The target is a DUF427 domain-containing protein from Pseudomonas knackmussii, possibly one domain of the full protein. The site combines loops, including the N-terminal stretch, with several strands, and it offers aromatic rings, prolines and charged side chains. The binder is a nanobody, numbered sequentially along its chain. Every structure and effect described here is computed, and none comes from a binding measurement.

Target sequence: MNTPAHEHPIQIKTHSGRVDVHYDGELIASTQDALVLQEANYPPVFYIPERDTRPGYFVRSPHHTFCPFKGEASYYNLVHEGRVSENAAWTYEAPKASVAMIRGHIAFYPEQVRIHAED

Starting nanobody: QVQLVESGGGLVQAGGSLRLSCAASGYTDSIYIVGWYRQAPGKERELVAGIFFGDGYTYYADSVKGRFTISRDNAKNTVYLQMNSLKPEDTAVYYCAAEDYGEGMKEYWGQGTQVTVSS

The predicted pose of the binder on its target:
């Protein structure tokens, strides 16, 4: 059975307010320009502009996954003072046209970070 | 955590059919996608088919469209891959993998089942 694309909706909205991301007690990202991606009935996901992340905490992983709606995801390990959280962040370097807005943004596995979002 | 157990592999003549099963156990409430992947000797692992657990949306690699069908039996927490019109190039180890929507795409993999298609 083929499900039409509109029966798996993805909506992307800008978040008005600051979003901070902490890893291992360290502030690793802070932005006023976050996006919120809502996919079908799954929990919403913040996408943080890469320019608003701090260098030194993100190490490229060889891991990749594929979403038929968003494209191929690349992953980062998060690192701090010997601690490594594998594949704790991801990005779509060449997202599909329908979600092109997430290009240049990084999302985080919430069990590995603390995300605080202001209204 | 999720455990995955594949079954149904074997030797079959070209043009034949096989049905693979992937039984999932453990914390399955947060599964995002279950997918079938395959790896032939000397080749990289490739996606074959996937099913979203939230809405039942299915997708396929171009090489198997029209021949393979992925489906789910929620009562048994089992995902199937019905493989029809098998070709020698379908020979591979087939793996099922589950991705957790727990924000960060945590993955669980089965041990694989061999499919061999003879001419």
């Amino acid at each position: 059975m083929n499900t039409p694309a509109h029966e798996h909706p993805i909506q992307i909205k800008t978040h008005s307010g600051r979003v901070d991301v902490h890893y291992d007690g360290e502030l690793i990202a802070s932005t006023q320009d976050a996006l919120v991606l809502q996919e079908a009935n799954y929990p919403p996901v913040f996408y943080i502009p890469e320019r608003d992340t701090r260098p030194g905490y993100f190490v490229r992983s060889p891991h990749h996954t594929f979403c038929p709606f968003k494209g191929e995801a690349s992953y980062y390990n998060l690192v701090h003072e010997g601690r490594v959280s594998e594949n704790a962040a991801w990005t779509y370097e060449a997202p599909k046209a329908s979600v092109a807005m997430i290009r240049g943004h990084i999302a985080f596995y919430p069990e590995q970070v603390r995300i605080h979002a202001e209204d | 955590q999720v455990q995955l157990v594949e079954s149904g592999g074997g030797l079959v003549q070209a043009g034949g059919s096989l049905r693979l099963s992937c039984a999932a156990s453990g914390y399955t409430d947060s599964i995002y996608i279950v997918g079938w992947y395959r790896q032939a000797p000397g080749k990289e692992r490739e996606l074959v088919a996937g099913i979203f657990f939230g809405d039942g949306y299915t997708y396929y690699a171009d090489s198997v469209k029209g021949r393979f069908t992925i489906s789910r039996d929620n009562a048994k927490n089992t995902v199937y891959l019905q493989m029809n019109s098998l070709k020698p190039e379908d020979t591979a180890v087939y793996y099922c993998a589950a991705e957790d929507y727990g924000e960060g795409m945590k993955e669980y993999w089965g041990q694989g089942t061999q499919v061999t298609v003879s001419s």

Each trial is compared with the parent sequence, the best design up to that point. Mutated positions belong to the binder, and the residues they contact belong to the target.

## Trial 1

CDR3 receives E to Q at position 99 and G to E at position 102. E99 grazes target T65, while G102 brushes Y109 and P110. The pair outperforms the starting design in silico and is carried forward.

The pose shifts, adding packing from binder D55 to target A40 and from binder Y57 to A5 and H6. Q99 makes only light contact, and E102 sits near the like-charged target E111, so the gain may come from the repositioned CDR2.

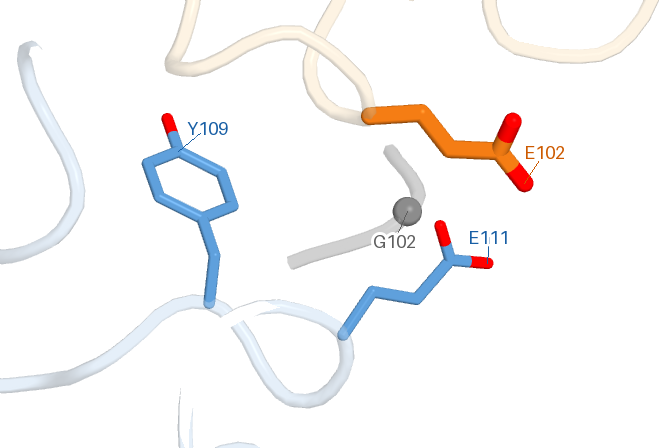
G to E at position 102 near target Y109 and E111, with the old side chain gray, the new orange and target residues blue. These views use one predicted model apiece and draw its polar contacts as dashes; the text goes by what most predictions agree on, which may be fewer bonds.

## Trial 2

Two CDR2 mutations come together: D to I at position 55 and Y to L at position 59. D55 hydrogen-bonds to target H8 and packs against A5 and A40; Y59 rests on P68. In silico the variant underperforms badly, with no reliable pose. Losing a polar bond, a ring against proline, or both could explain it.

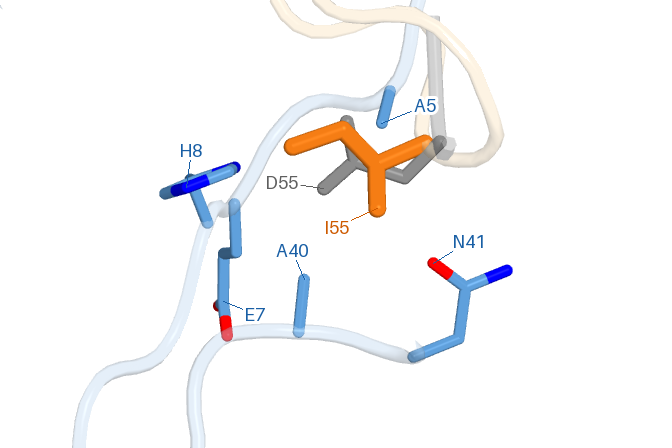
D to I at position 55, overlaid on the parent pose near target H8 and A40.

## Trial 3

This trial combines G to Y at position 54, T to A at position 58 and E to N at position 107. The G54 backbone hydrogen-bonds to target N41 and Y42, while T58 only skims P4 and E107 skims H63 to T65. The result underperforms heavily in silico, and its placement is uncertain. Crowding at the close backbone contact of position 54 is one plausible cause.

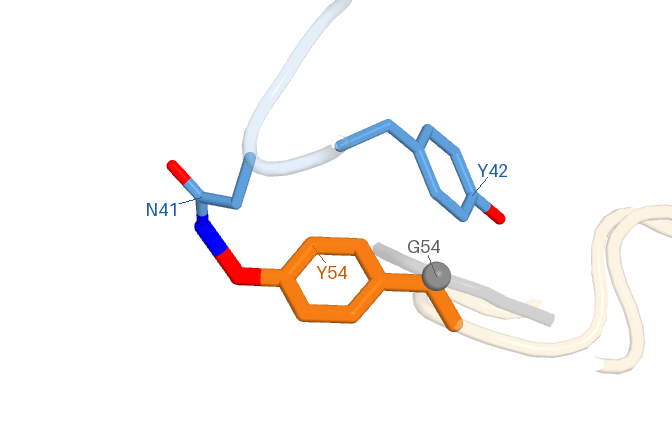
G to Y at position 54 beside target N41 and Y42.

## Trial 4

The mutations are D to T at position 55 and Y to W at position 59, replacing residues that contact target A5, H8 and A40, and P68, respectively. This design underperforms the parent sequence in silico.

T55 still bonds to H8, and W59 covers F66 as well as P68. However, the pose moves, binder G54 loses its bond to N41, and binder Y57 leaves A5 and H6. These losses probably outweigh the added ring contact.

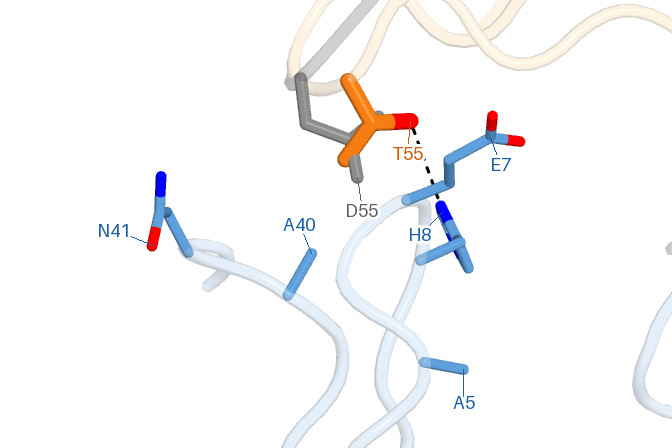
D to T at position 55 near target A5, H8 and A40.

## Trial 5

G to I at position 56 accompanies Y to D at position 101. G56 lies lightly against target P4 and A5, and Y101 packs on Y42. The variant underperforms by a wide margin in silico and yields no dependable complex. Aspartate cannot replace aromatic packing, and isoleucine may strain the CDR2 turn.

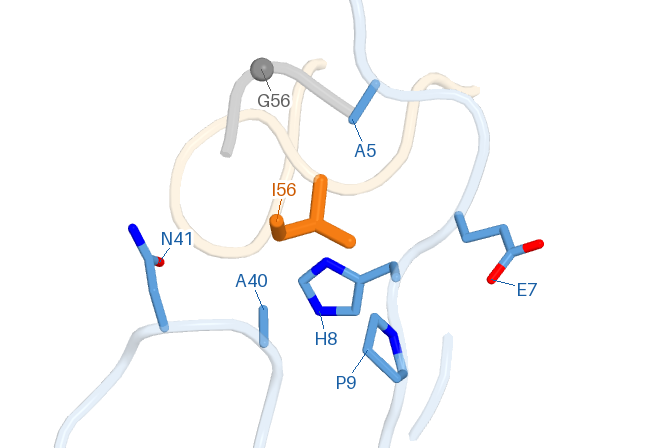
G to I at position 56, overlaid on the parent pose near target A5 and H8.

## Trial 6

Here the mutations are G to D at position 54, Y to H at position 57 and G to E at position 104. G54 bonds to target N41 and Y42, Y57 lies across A5 to H8 and F69, and G104 grazes H63, Y75, N87 and Y109. Together they underperform severely in silico. With no trustworthy pose, either new acid or the smaller ring could be responsible.

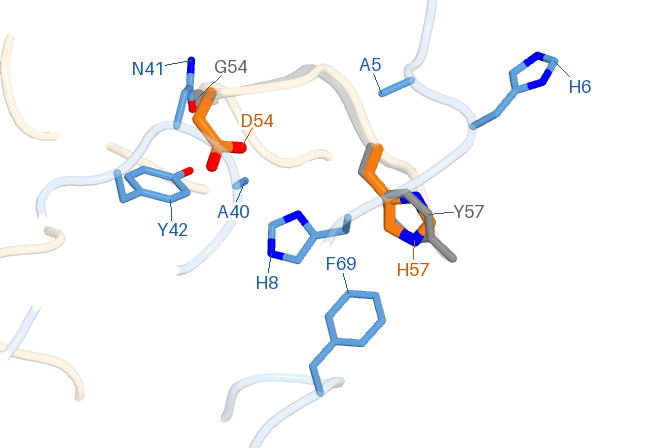
Y to H at position 57 and G to D at position 54, overlaid on the parent pose near target H8, Y42 and F69.

## Trial 7

G to H at position 54 is paired with Q to I at position 99. The glycine bonds through its backbone to target N41 and Y42, and the glutamine just reaches T65 and F66. In silico this design greatly underperforms, leaving the binding mode unresolved. All three replacements of G54 fit a need for glycine, although none is tested alone.

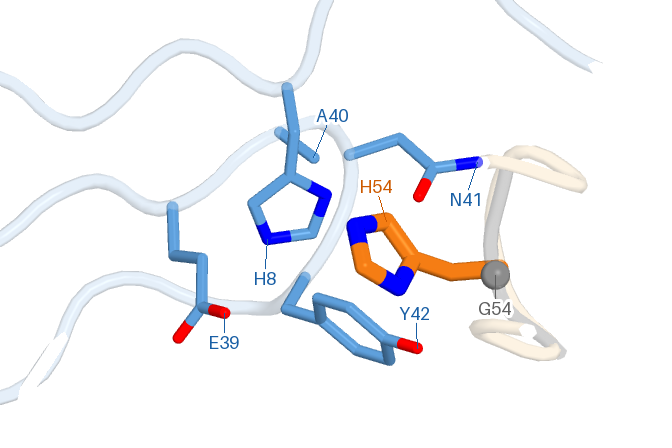
G to H at position 54, overlaid on the parent pose beside target N41 and Y42.

## Trial 8

The only mutation is M to G at position 105, in CDR3. M105 packs against target T65 and Y75, and its backbone hydrogen-bonds to H63 and Y109. The variant outperforms in silico and becomes the parent sequence.

G105 keeps both backbone bonds while giving up the packing. The main chain seems to be what matters here, and glycine may let the loop settle with less strain.

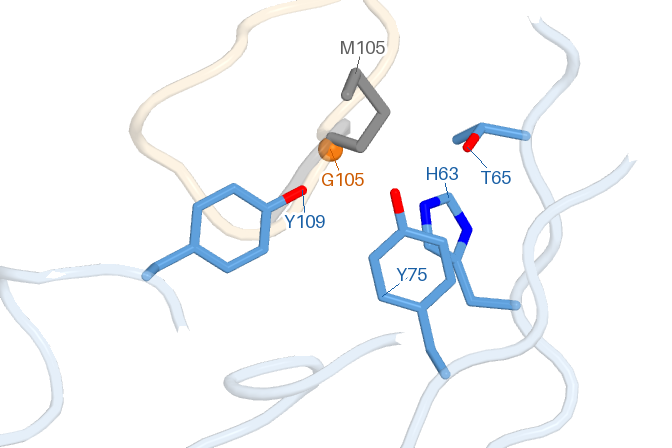
M to G at position 105 among target H63, T65, Y75 and Y109.

## Trial 9

CDR3 takes E to Y at position 102 and G to L at position 104. E102 is close to target E111, and the G104 backbone bonds to H63. The combination underperforms in silico.

Y102 packs on P43, while L104 trades the H63 bond for one to Y75 and packs on W90. Binder F52 and F53 lose contacts with target Y42, suggesting that the altered CDR3 gains contacts at the expense of CDR2.

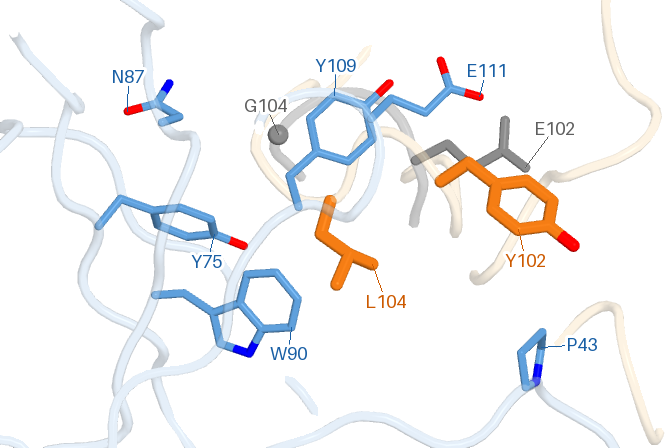
G to L at position 104 and E to Y at position 102, with target P43, Y75, W90 and E111.

## Trial 10

Y to E at position 32, in CDR1, joins Q to L at position 99. Y32 hydrogen-bonds to target E39, K70 and, through a backbone bond, Y42, and packs on E39 and Y42. Q99 packs on T65 and bonds to the F66 backbone. The pair underperforms sharply in silico, without a credible pose. Glutamate may be repelled by E39, and leucine cannot make glutamine's side-chain bond.

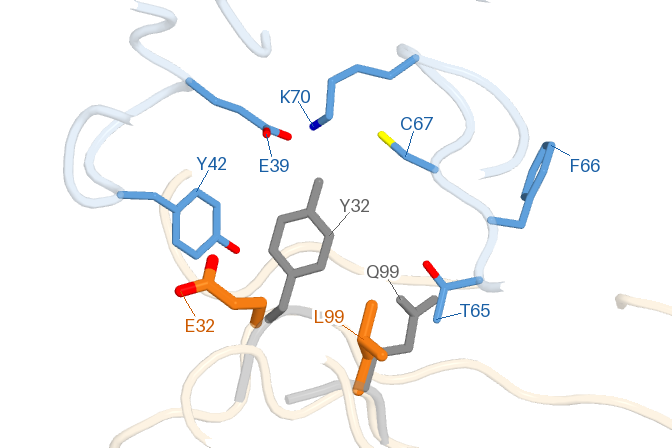
Y to E at position 32 and Q to L at position 99, overlaid on the parent pose near target E39, F66 and K70.

## Trial 11

D to Y at position 55 replaces the aspartate that bonds to target H8 and sits against A5 and A40. On its own, this mutation underperforms drastically in silico. No convincing complex emerges, probably because a large ring does not fit a space suited to a short polar group.

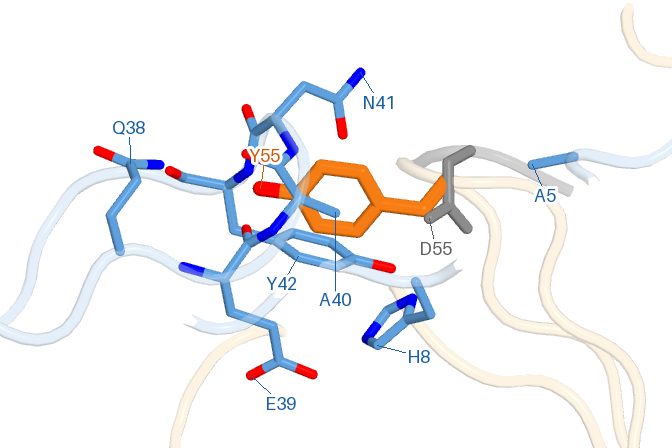
D to Y at position 55, overlaid on the parent pose among target A5, H8 and A40.

## Trial 12

The trial makes Y to S at position 101 and G to L at position 105. Y101 packs on target Y42 and P43, and the G105 backbone bonds to H63 and Y109. The design strongly underperforms in silico and cannot be placed reliably. Serine removes the ring and leucine restores bulk where glycine does better, so both may contribute.

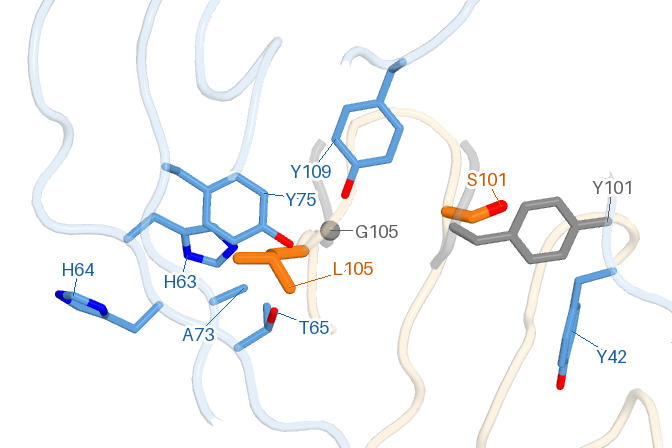
G to L at position 105 and Y to S at position 101, overlaid on the parent pose near target Y42, H63 and Y109.

## Trial 13

CDR3 receives D to M at position 100, E to Y at position 102 and E to I at position 107. D100 has no persistent contact, E102 neighbors target E111, and E107 grazes H64. The trio outperforms the parent sequence in silico and replaces it.

Y102 packs on P110 and E111, I107 packs on H63, and binder E103 gains a backbone bond to E111. M100 has no lasting contact, and binder Y32 and F52 each lose a contact with Y42. Relieving repulsion while adding packing may explain the gain, but no single mutation can be credited, especially as Y102 also appears in trial 9.

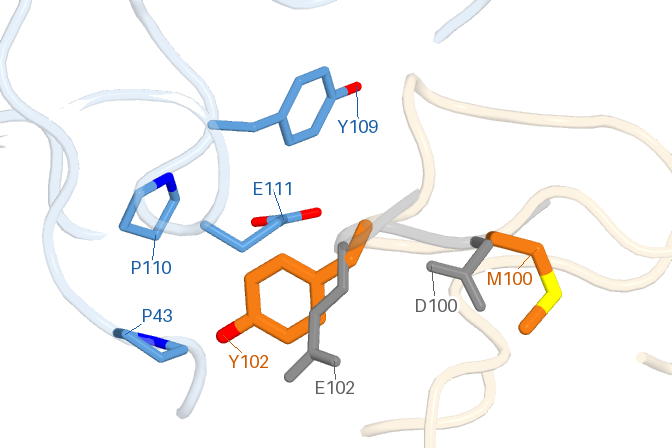
E to Y at position 102 and D to M at position 100, with target P110 and E111.

## Trial 14

The mutation is D to V at position 55. D55 now packs on target A5 and H8, bonds to H8 and shares a backbone-to-backbone bond with A5. Valine underperforms in silico.

Only the H8 packing survives, and binder Y57 and E103 lose contacts with E7 and E111. Polar bonding likely matters, though threonine's result in trial 4 hints that shape or charge does too.

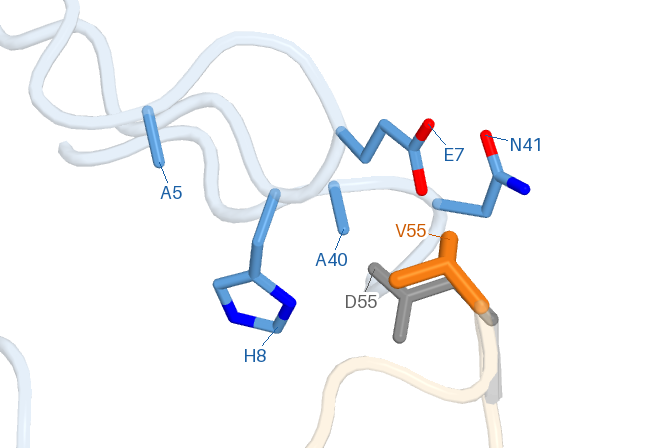
D to V at position 55 near target A5 and H8.

## Trial 15

This trial combines Y to W at position 32, F to V at position 53 and G to W at position 56. Y32 bonds to target E39 and K70 and packs on E39 and Y42, F53 brushes Y42, and G56 brushes P4 and A5. In silico the variant underperforms.

W32 packs on Y42 and C67, V53 still grazes Y42, and W56 reaches N2. The missing bonds to E39 and K70 are a likely cost.

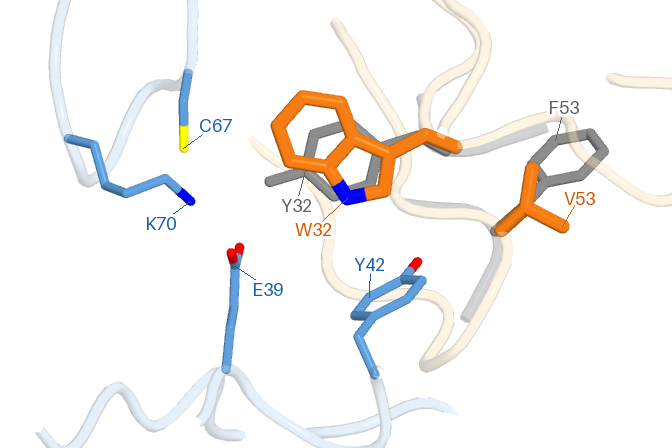
Y to W at position 32 and F to V at position 53, with target E39, Y42, C67 and K70.

## Trial 16

Y to F at position 101 removes the hydroxyl from a residue that packs on target Y42 and P43 and bonds to the P43 backbone. The variant roughly matches the parent sequence in silico, and tyrosine stays.

F101 keeps both packing contacts, and binder Y32 regains its backbone bond to Y42. The hydroxyl appears dispensable.

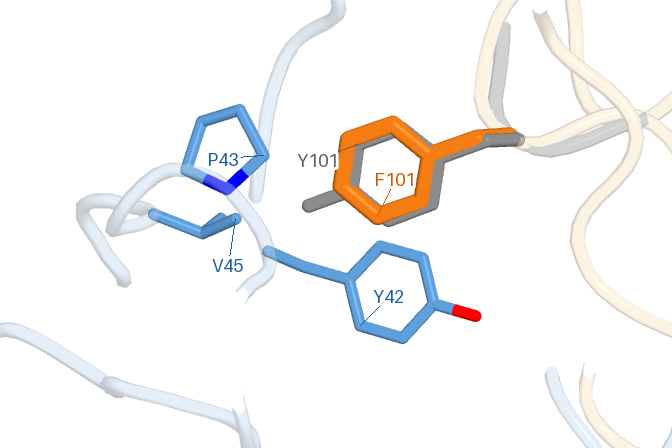
Y to F at position 101 beside target Y42 and P43.

## Trial 17

The mutations are Y to N at position 57 and G to Y at position 104. Y57 spans target H6, E7, H8 and F69, while the G104 backbone bonds to H63. They underperform by a large margin in silico.

N57 bonds to the E7 backbone but leaves H6 and F69. Y104 keeps the H63 bond and adds N87, Y109 and Q112, yet binder Y102 loses P110 and E111, and binder G54 loses Y42. The new contacts apparently cannot make up for the old ones.

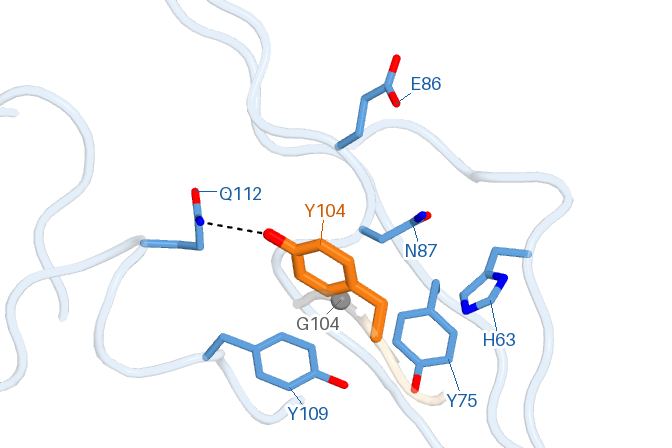
G to Y at position 104 among target H63, N87, Y109 and Q112.

## Trial 18

I to D at position 33 comes with E to Y at position 103. I33 lightly touches target F66 and P68, and the E103 backbone bonds to E111. The design underperforms in silico.

Y103 retains that bond, and D33 has no stable contact. The contacts do not explain the drop, though a charge near nonpolar residues may be costly.

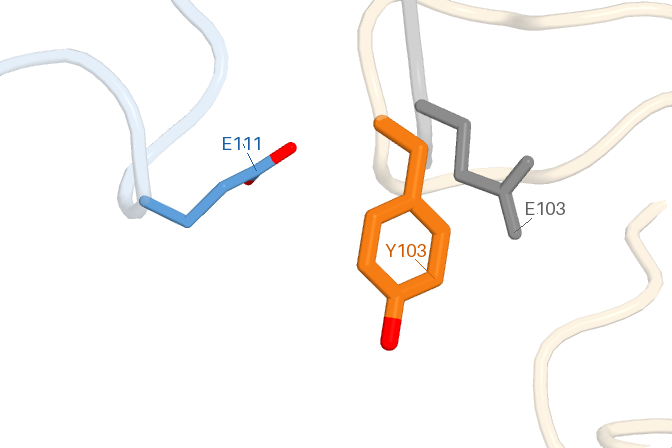
E to Y at position 103 beside target E111.

## Trial 19

CDR3 takes Y to L at position 101, E to D at position 103 and G to E at position 105. Y101 contacts target Y42 and P43, while the backbone bonds to E111 at position 103 and to H63 and Y109 at position 105. This combination underperforms in silico.

L101 keeps only Y42, and D103 merely skims Y109. E105 bonds through its backbone to N87 and approaches the like-charged target E86. Lost backbone bonds and repulsion probably both contribute.

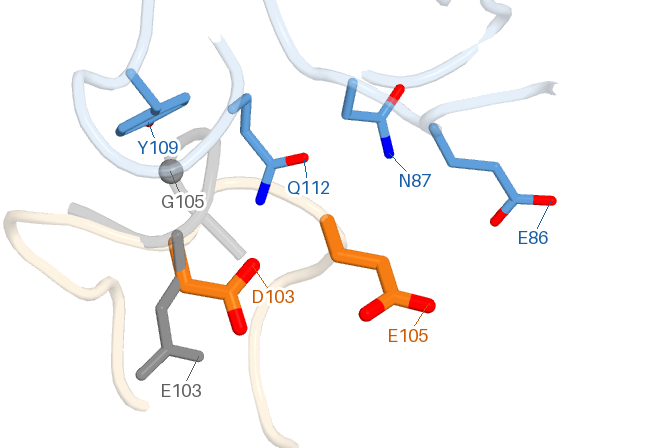
G to E at position 105 and E to D at position 103 near target E86, N87 and Y109, with the old binder overlaid on the new pose.

## The best design

The design from trial 13 is the best overall. It carries Q99, M100, Y102, G105 and I107, all in CDR3, and far outperforms the starting design in silico, with a confidently predicted interface.

Final nanobody: QVQLVESGGGLVQAGGSLRLSCAASGYTDSIYIVGWYRQAPGKERELVAGIFFGDGYTYYADSVKGRFTISRDNAKNTVYLQMNSLKPEDTAVYYCAAQMYYEGGKIYWGQGTQVTVSS

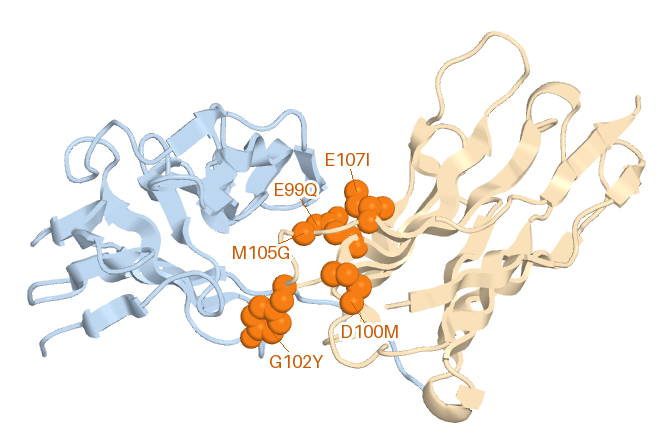
The final complex, with the target pale blue, the binder pale orange and side chains that differ from the start as orange spheres.

## What the target wants

The predictions favor keeping the aromatic contacts of CDR1 and CDR2. Binder Y32 bonds to target E39 and K70, while binder F52, Y57 and Y59 together cover the target patch around H8, P68 and F69. Between them, glycine at position 54 allows a close approach to N41 and Y42, and aspartate at position 55 suits H8.

In CDR3, the predictions favor tyrosine or phenylalanine at position 101 against target Y42 and P43, and glycines at positions 104 and 105, whose backbones bond to H63 and Y109. Binder Q99 against T65, Y102 against P110 and E111, and I107 against H63 belong to favored combinations, though their individual effects are untested.

The modelled results argue against bulky or nonpolar residues at position 55, side chains at positions 54, 104 and 105, and acids facing target E39 or E86. Only the preferences at positions 55, 101 and 105 have support from single mutations. Extra contacts tend not to help when they displace existing hydrogen bonds and ring packing.